# Editing a nanobody against a helix-turn-helix regulator

The target is a helix-turn-helix transcriptional regulator from Bacteroidota.

Target sequence: MNDKAYTKWEEMSDKSLLDTIGDFIQSHRLTQNKTQNQVAKDAGISRSTLSLLERGEKVRIDSLIQVLRVLHLLYIMDVFKIQQEISPIEYAKIKKKQRKQASHPKSKNNKKTDVEW

Starting nanobody, numbered sequentially along the chain: QVQLQESGGGLVQPGGSLRLSCAASGSTSSIFWIGWYRQPPGKQREWVATINRKGGTKYADSVKGRFAISRDNAKNTVYLQMNDLKPEDTAVYYCNAETDTGESWGQGTQVTVSS

Computed backbone of the complex, before any changes:
């Protein structure tokens, strides 16, 4: 088995996971040809906060969200949608609704999101 | 403060190679990333490659596989090895450093790829 061929998130330290997020943010900023000053200004945060984020250092989660918004990366929020256990009939109804309306706004997901970072 | 000086630009034929250098001076310990940008004639500046303190590298898709960024910490110098050069690589190449207090830019070095 070649463990290096794919990512084992559970084996990574918290710092390594933060570095992964920071690298993702920086890569998208760079490919959009934007400076840290430009992104930070548009996101309503300091440039030093963006520098911390890109270096895998601690930042507020709302700062991360604002940067994701400026870089057009909010599609990753799809992974935070909660799937419900339902009958086959109700499942079909929920799937159709999810395509036409916003996903379930469960407040308890904030706790799970904080733990996952 | 960090000062950056580029060198190594020039005229080269398609398929050729050049090695750019970016020498950093001043408060070089404050640098988190050094990268290369380029501005083609009549176009907006675009990112090319970046190297961090730990030697991790990133490349724009347009140069991946042809360009290699490296760092010599003893000389405080970052290199951009450019292979298999194409006419569309013609640009002024700028070195950029992202530091704890801001960004620093060099003055640029011209690269022209033409037969």

Every structure and outcome here comes from a structural model, so the effects are plausible predictions that nobody has measured.

## Round 1: K58->R

What happens when arginine replaces this CDR2 lysine? The result is a poorer predicted binder. K58 forms a salt bridge with the target's D23 and a hydrogen bond to its Q26. Arginine keeps the bridge and rests against S27 but drops the hydrogen bond, so positive charge alone seems insufficient.

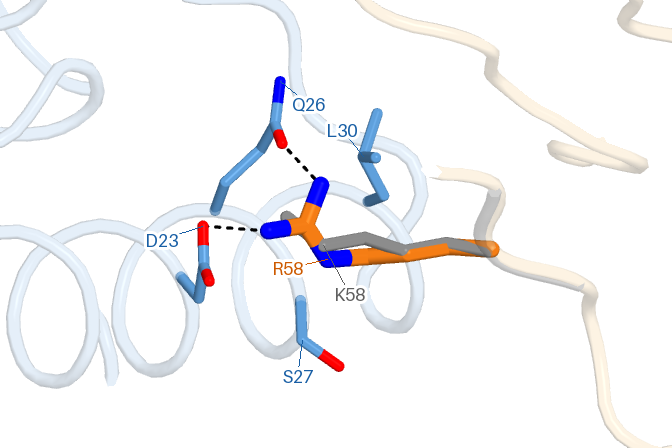
K58->R near the target's D23, Q26, S27 and L30, with the old side chain gray, the new one orange and target residues blue. Dashes in these pictures mark polar contacts in a single prediction; the description keeps to bonds found in a majority of the models.

## Round 2: K54->N/T99->S

How does asparagine in CDR2 fare alongside serine in CDR3? The predicted loss is large, and the model no longer places the nanobody reliably. Beforehand, K54 has no consistent target contact and T99 bonds to the target's R47 through the backbone, which leaves the cause unclear.

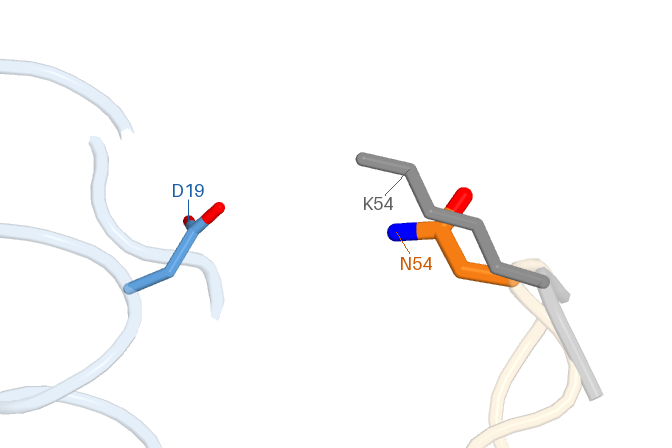
K54->N near the target's D19, with the variant overlaid on the earlier pose.

## Round 3: T101->D

Does a negative charge at this CDR3 position matter? Predicted binding is essentially unchanged. Aspartate could pair with the target's R47, but like threonine it only grazes it. The starting nanobody remains the best design so far.

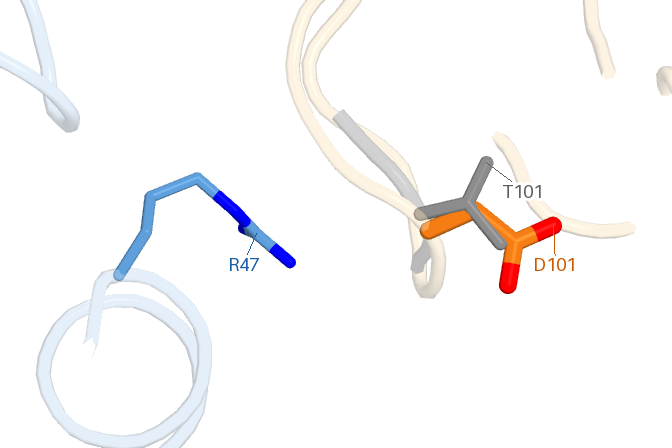
T101->D beside the target's R47.

## Round 4: F32->G/E98->S

What about smaller side chains in CDR1 and CDR3? They make a much poorer predicted binder, with no dependable pose. Glycine removes the ring that lies against the target's R55, and serine cannot reproduce E98's salt bridge with the target's R29. Either could be responsible.

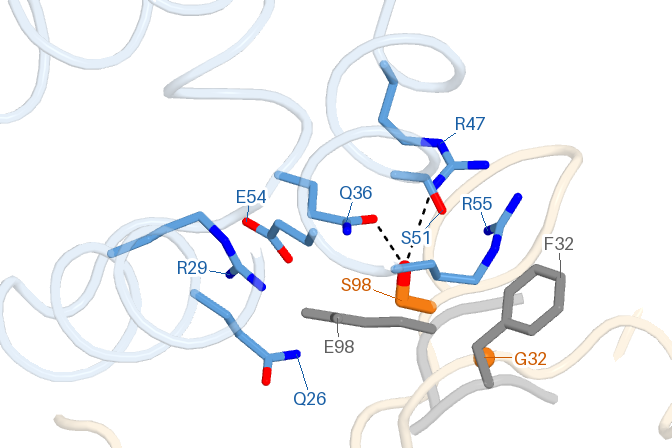
F32->G/E98->S among target residues including R29, Q36, E54 and R55.

## Round 5: F32->H/K58->Y

How do histidine in CDR1 and tyrosine in CDR2 do together? They bring a predicted loss. H32 sits against the target's R55 and adds a hydrogen bond to it. Y58 hydrogen-bonds to the target's D23, but gives up lysine's salt bridge and its bond to Q26.

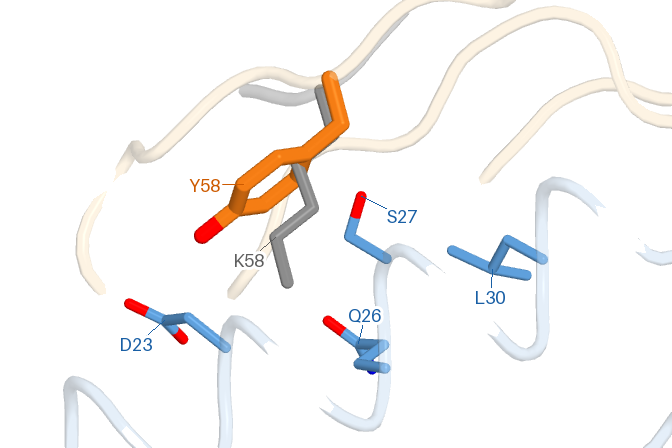
K58->Y near the target's D23, Q26, S27 and L30.

## Round 6: F32->H

And the CDR1 histidine on its own? It is a better predicted binder and becomes the best design so far. Both rings lie against the target's R55, so the contacts do not explain the gain, though a more polar ring may suit this charged neighbor. The result points to K58->Y as the liability in round 5.

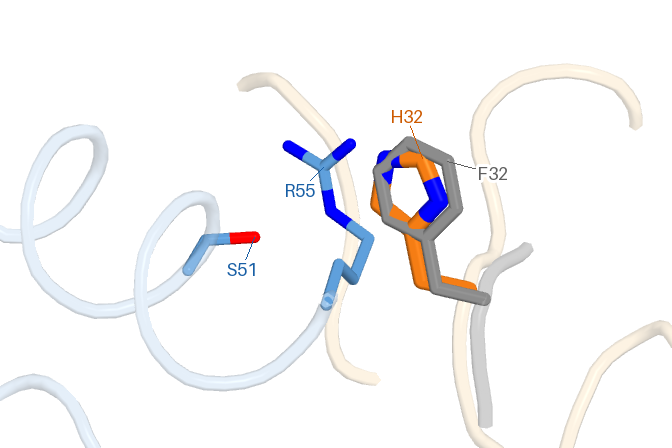
F32->H beside the target's S51 and R55.

## Round 7: T50->W/D100->Q

What comes of tryptophan in CDR2 and glutamine in CDR3? A large predicted loss follows. T50 only brushes the target's L30, whereas tryptophan presses against both L30 and Q26. Q100 retains the backbone hydrogen bond to the target's R47. Crowding or the lost negative charge could be at fault, but the two are not separated.

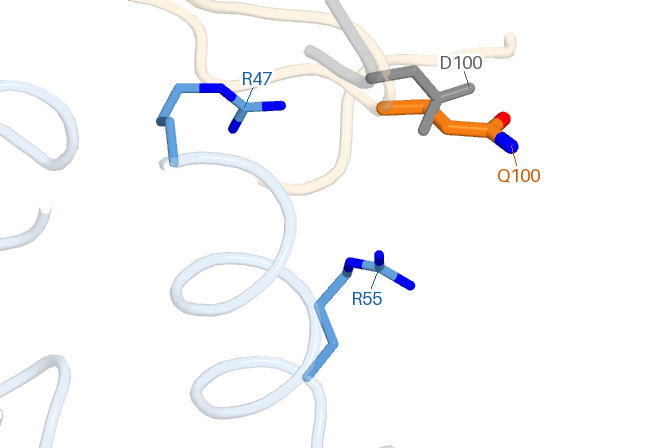
D100->Q near the target's R47 and R55.

## Round 8: T99->Q

Does a longer polar side chain alter things in CDR3? The prediction holds roughly level, and the edit is left behind. The hydrogen bond to the target's R47 persists, as it runs through the backbone. A new salt bridge from the binder's D100 to the target's R55 brings no clear benefit.

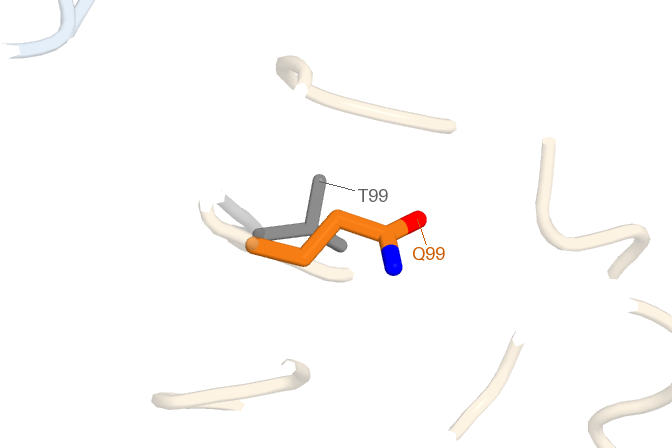
T99->Q, with no target residue close enough to draw.

## Round 9: T99->S/G102->R

What do serine and arginine do together in CDR3? They deliver a predicted gain, and both are carried forward. S99 keeps the backbone bond to the target's R47, and R102, like glycine, hardly reaches that residue.

The differences lie elsewhere. In the binder's framework, Y37 settles against the target's T35 and R45 hydrogen-bonds to Q38. The binder's E103 shifts its hydrogen bond from the backbone of the target's Q36 to that of N37. The nanobody may be seated a little differently, though neither edit can be credited alone.

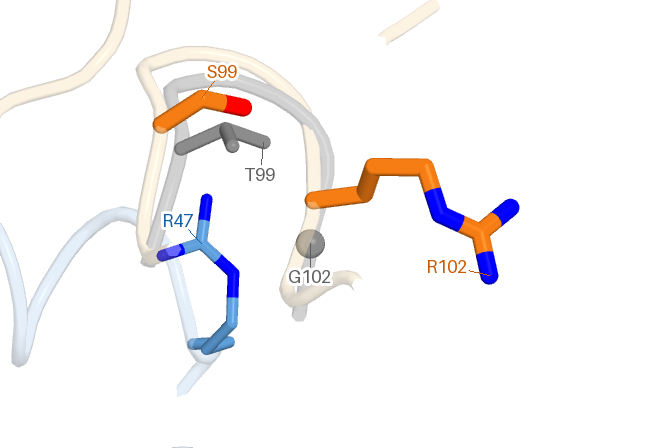
T99->S/G102->R near the target's R47.

## Round 10: H32->N

Can asparagine stand in for the CDR1 histidine? This variant is a poorer predicted binder. In the best design so far, H32 both touches and hydrogen-bonds to the target's R55. Asparagine still touches R55 but bonds to S51 instead, and the framework contacts from Y37 and R45 disappear. A polar ring seems to fit better than a small amide.

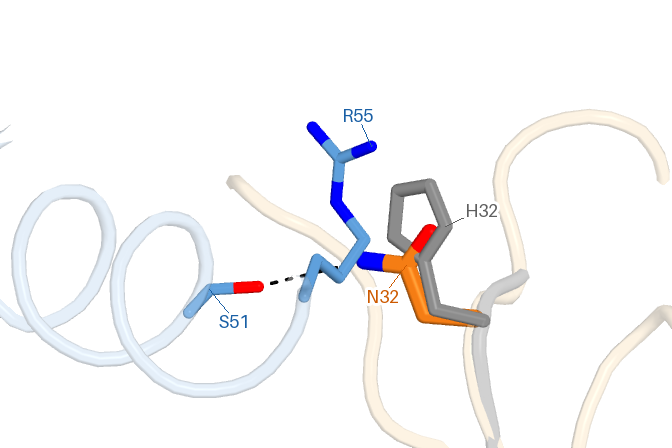
H32->N beside the target's S51 and R55.

## Round 11: E103->F

What if this CDR3 glutamate becomes aromatic? Predicted binding falls sharply, and no convincing pose remains. E103 lies against the target's T35 and N37, hydrogen-bonding to N37's backbone and side chain. Phenylalanine can make neither bond, which probably accounts for the loss.

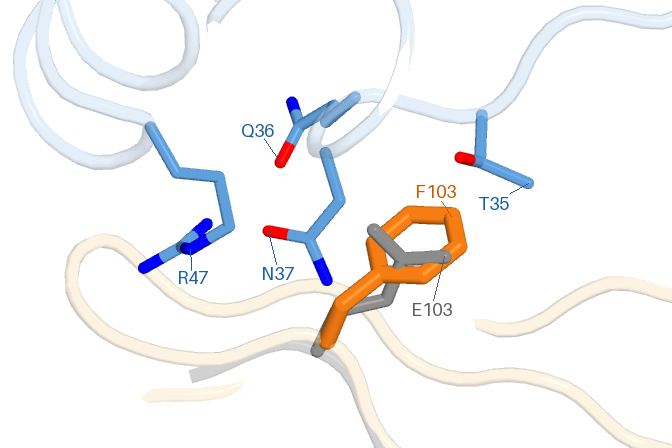
E103->F overlaid on the earlier pose, near the target's T35, Q36, N37 and R47.

## Round 12: H32->E/E103->H

How does swapping the CDR1 histidine and this CDR3 glutamate turn out? It gives a far poorer predicted binder that the model cannot position with confidence. Glutamate might in principle pair with the target's R55, but the swap removes both the ring against R55 and the carboxylate bonded to N37. The blame cannot be divided.

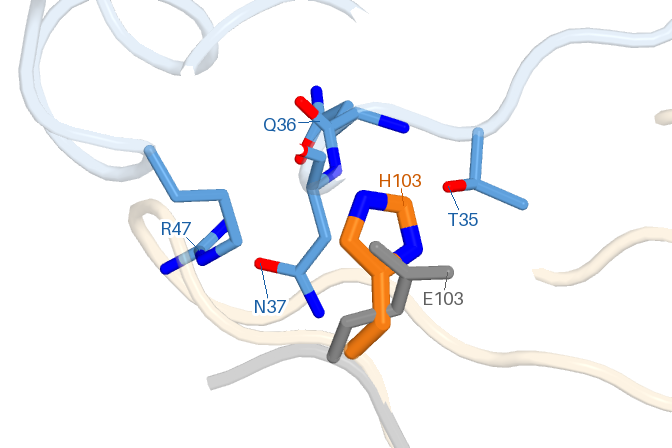
E103->H overlaid on the earlier pose, near the target's T35, Q36, N37 and R47.

## Round 13: T50->P/D100->S

What follows from proline in CDR2 and serine in CDR3? The predicted loss is severe, and the pose becomes uncertain. T50 has little contact to lose, but proline may distort the binder's backbone. Serine removes the charge from D100, whose backbone bonds to the target's R47. As in round 7, these positions change together, so either could matter.

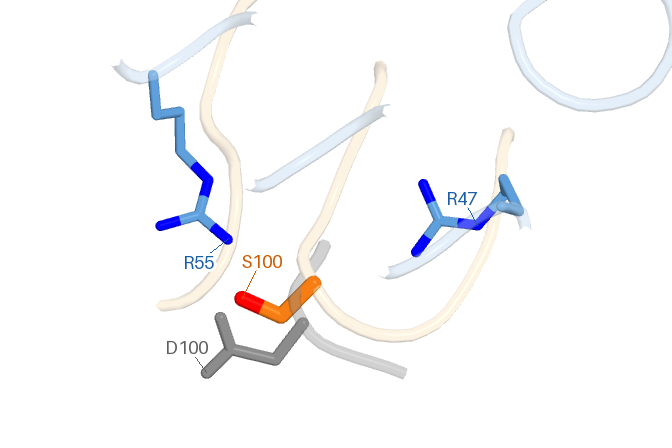
D100->S near the target's R47 and R55.

## Round 14: W33->N/T101->D

What is the effect of asparagine in CDR1 with aspartate in CDR3? The pair makes a better predicted binder and is the new best design so far. The binder's W33 lies against the target's Q26, E54 and R55, while asparagine just skims Q26. D101 stays at the fringe of the target's R47.

Meanwhile, the binder's E103 leaves the target's T35 for Q36, gaining a hydrogen bond to its backbone. Shedding the bulky ring may let CDR3 settle more snugly. T101->D changed little in round 3, which hints that W33->N matters more, but that was on an earlier design.

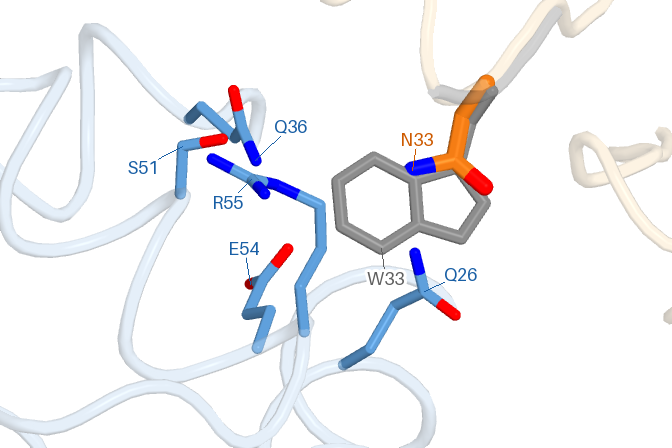
W33->N among the target's Q26, Q36, S51, E54 and R55.

## Round 15: E103->Q

What happens with glutamate's uncharged counterpart in CDR3? There is a predicted loss. Glutamine keeps the hydrogen bonds to the target's Q36 and N37 and now touches R47, while the binder's Y37 loses contact with the target's T35. Since those bonds survive, the negative charge probably contributes too, perhaps because the positive R47 is nearby.

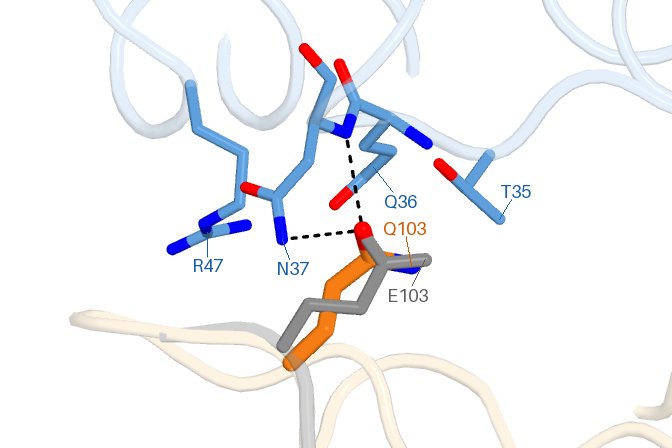
E103->Q near the target's T35, Q36, N37 and R47.

## Round 16: R102->K

Does it matter which positive residue occupies this CDR3 position? The prediction hardly moves, so arginine stays. Both have only glancing contact with the target's R47, leaving little to distinguish them.

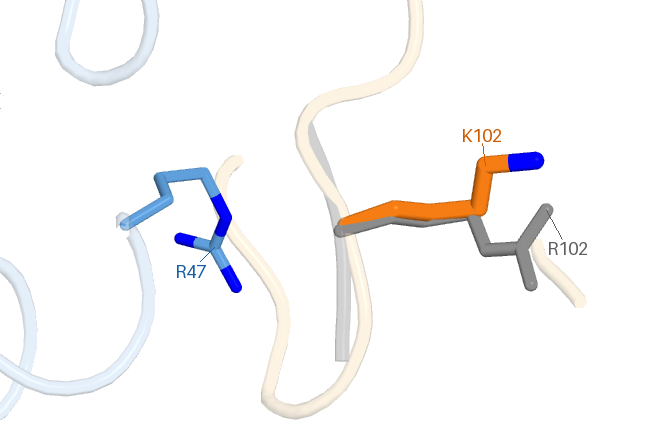
R102->K near the target's R47.

## Round 17: S99->Y/D101->R

How do two larger CDR3 side chains fare? They produce a steep predicted loss. Y99 loses the backbone bond to the target's R47, and R101 brings a positive charge to the edge of R47 and S48. The binder's E103 also lets go of the target's Q36. Bulk, charge repulsion or both may be displacing the loop.

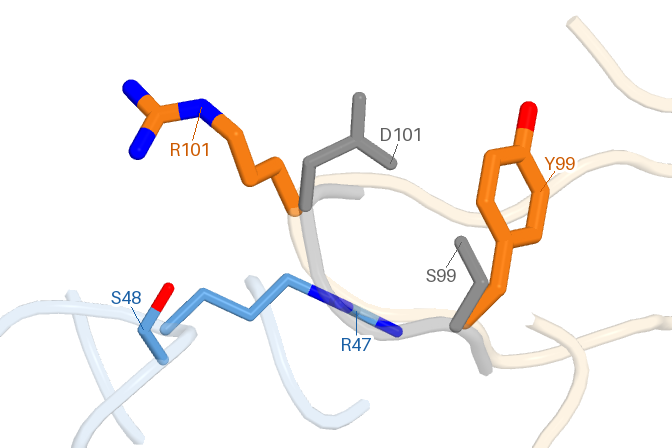
S99->Y/D101->R near the target's R47 and S48.

## Round 18: E103->L

What about leucine in place of the CDR3 glutamate? It is a much poorer predicted binder, without a trustworthy pose. Leucine is similar in size, but has no charge and cannot make side-chain hydrogen bonds to the target's Q36 and N37. As with phenylalanine, a nonpolar group seems ill suited to this polar site.

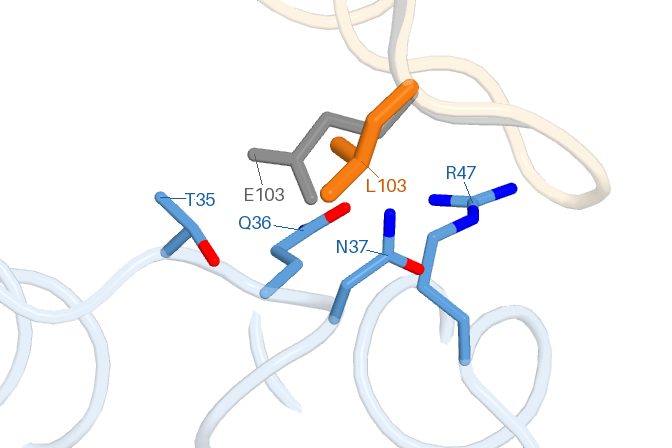
E103->L overlaid on the earlier pose, near the target's T35, Q36, N37 and R47.

## The final design

The best design overall comes from round 14 and carries F32->H/W33->N/T99->S/T101->D/G102->R. It is a far better predicted binder than the starting nanobody, and its interface is modelled with confidence.

Final sequence: QVQLQESGGGLVQPGGSLRLSCAASGSTSSIHNIGWYRQPPGKQREWVATINRKGGTKYADSVKGRFAISRDNAKNTVYLQMNDLKPEDTAVYYCNAESDDRESWGQGTQVTVSS

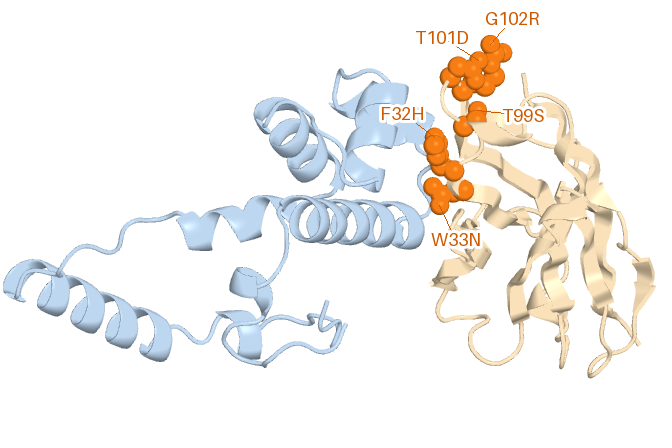
The final complex, with the target pale blue, the binder pale orange and side chains that differ from the start as orange spheres.

## What this target wants from a binder

The predictions favor well-placed polar and charged side chains. The clearest case is glutamate at binder position 103, hydrogen-bonded to the target's Q36 and N37. Lysine is preferred at 58, where it reaches the target's D23, Q26 and S27, and histidine at 32, against R55. The binder's E98 forms a salt bridge with the target's R29 and looks worth keeping, although it is never changed alone.

The backbone at binder positions 99 and 100 holds the target's R47, with serine and aspartate there in the final design. The framework supplies aromatic contacts, none of them edited: W47 lies on the target's L30 and T31, while Y37 and W105 meet T35. Binder position 33 can manage with a small polar residue, and 102 accepts arginine or lysine.

The predictions argue against removing the charge at 103, above all with a nonpolar residue, and against arginine or tyrosine at 58 or asparagine at 32. Paired edits also suggest caution with tryptophan or proline at 50, a neutral residue at 100, and tyrosine at 99 combined with arginine at 101. Extra contact alone does not reliably make a better predicted binder.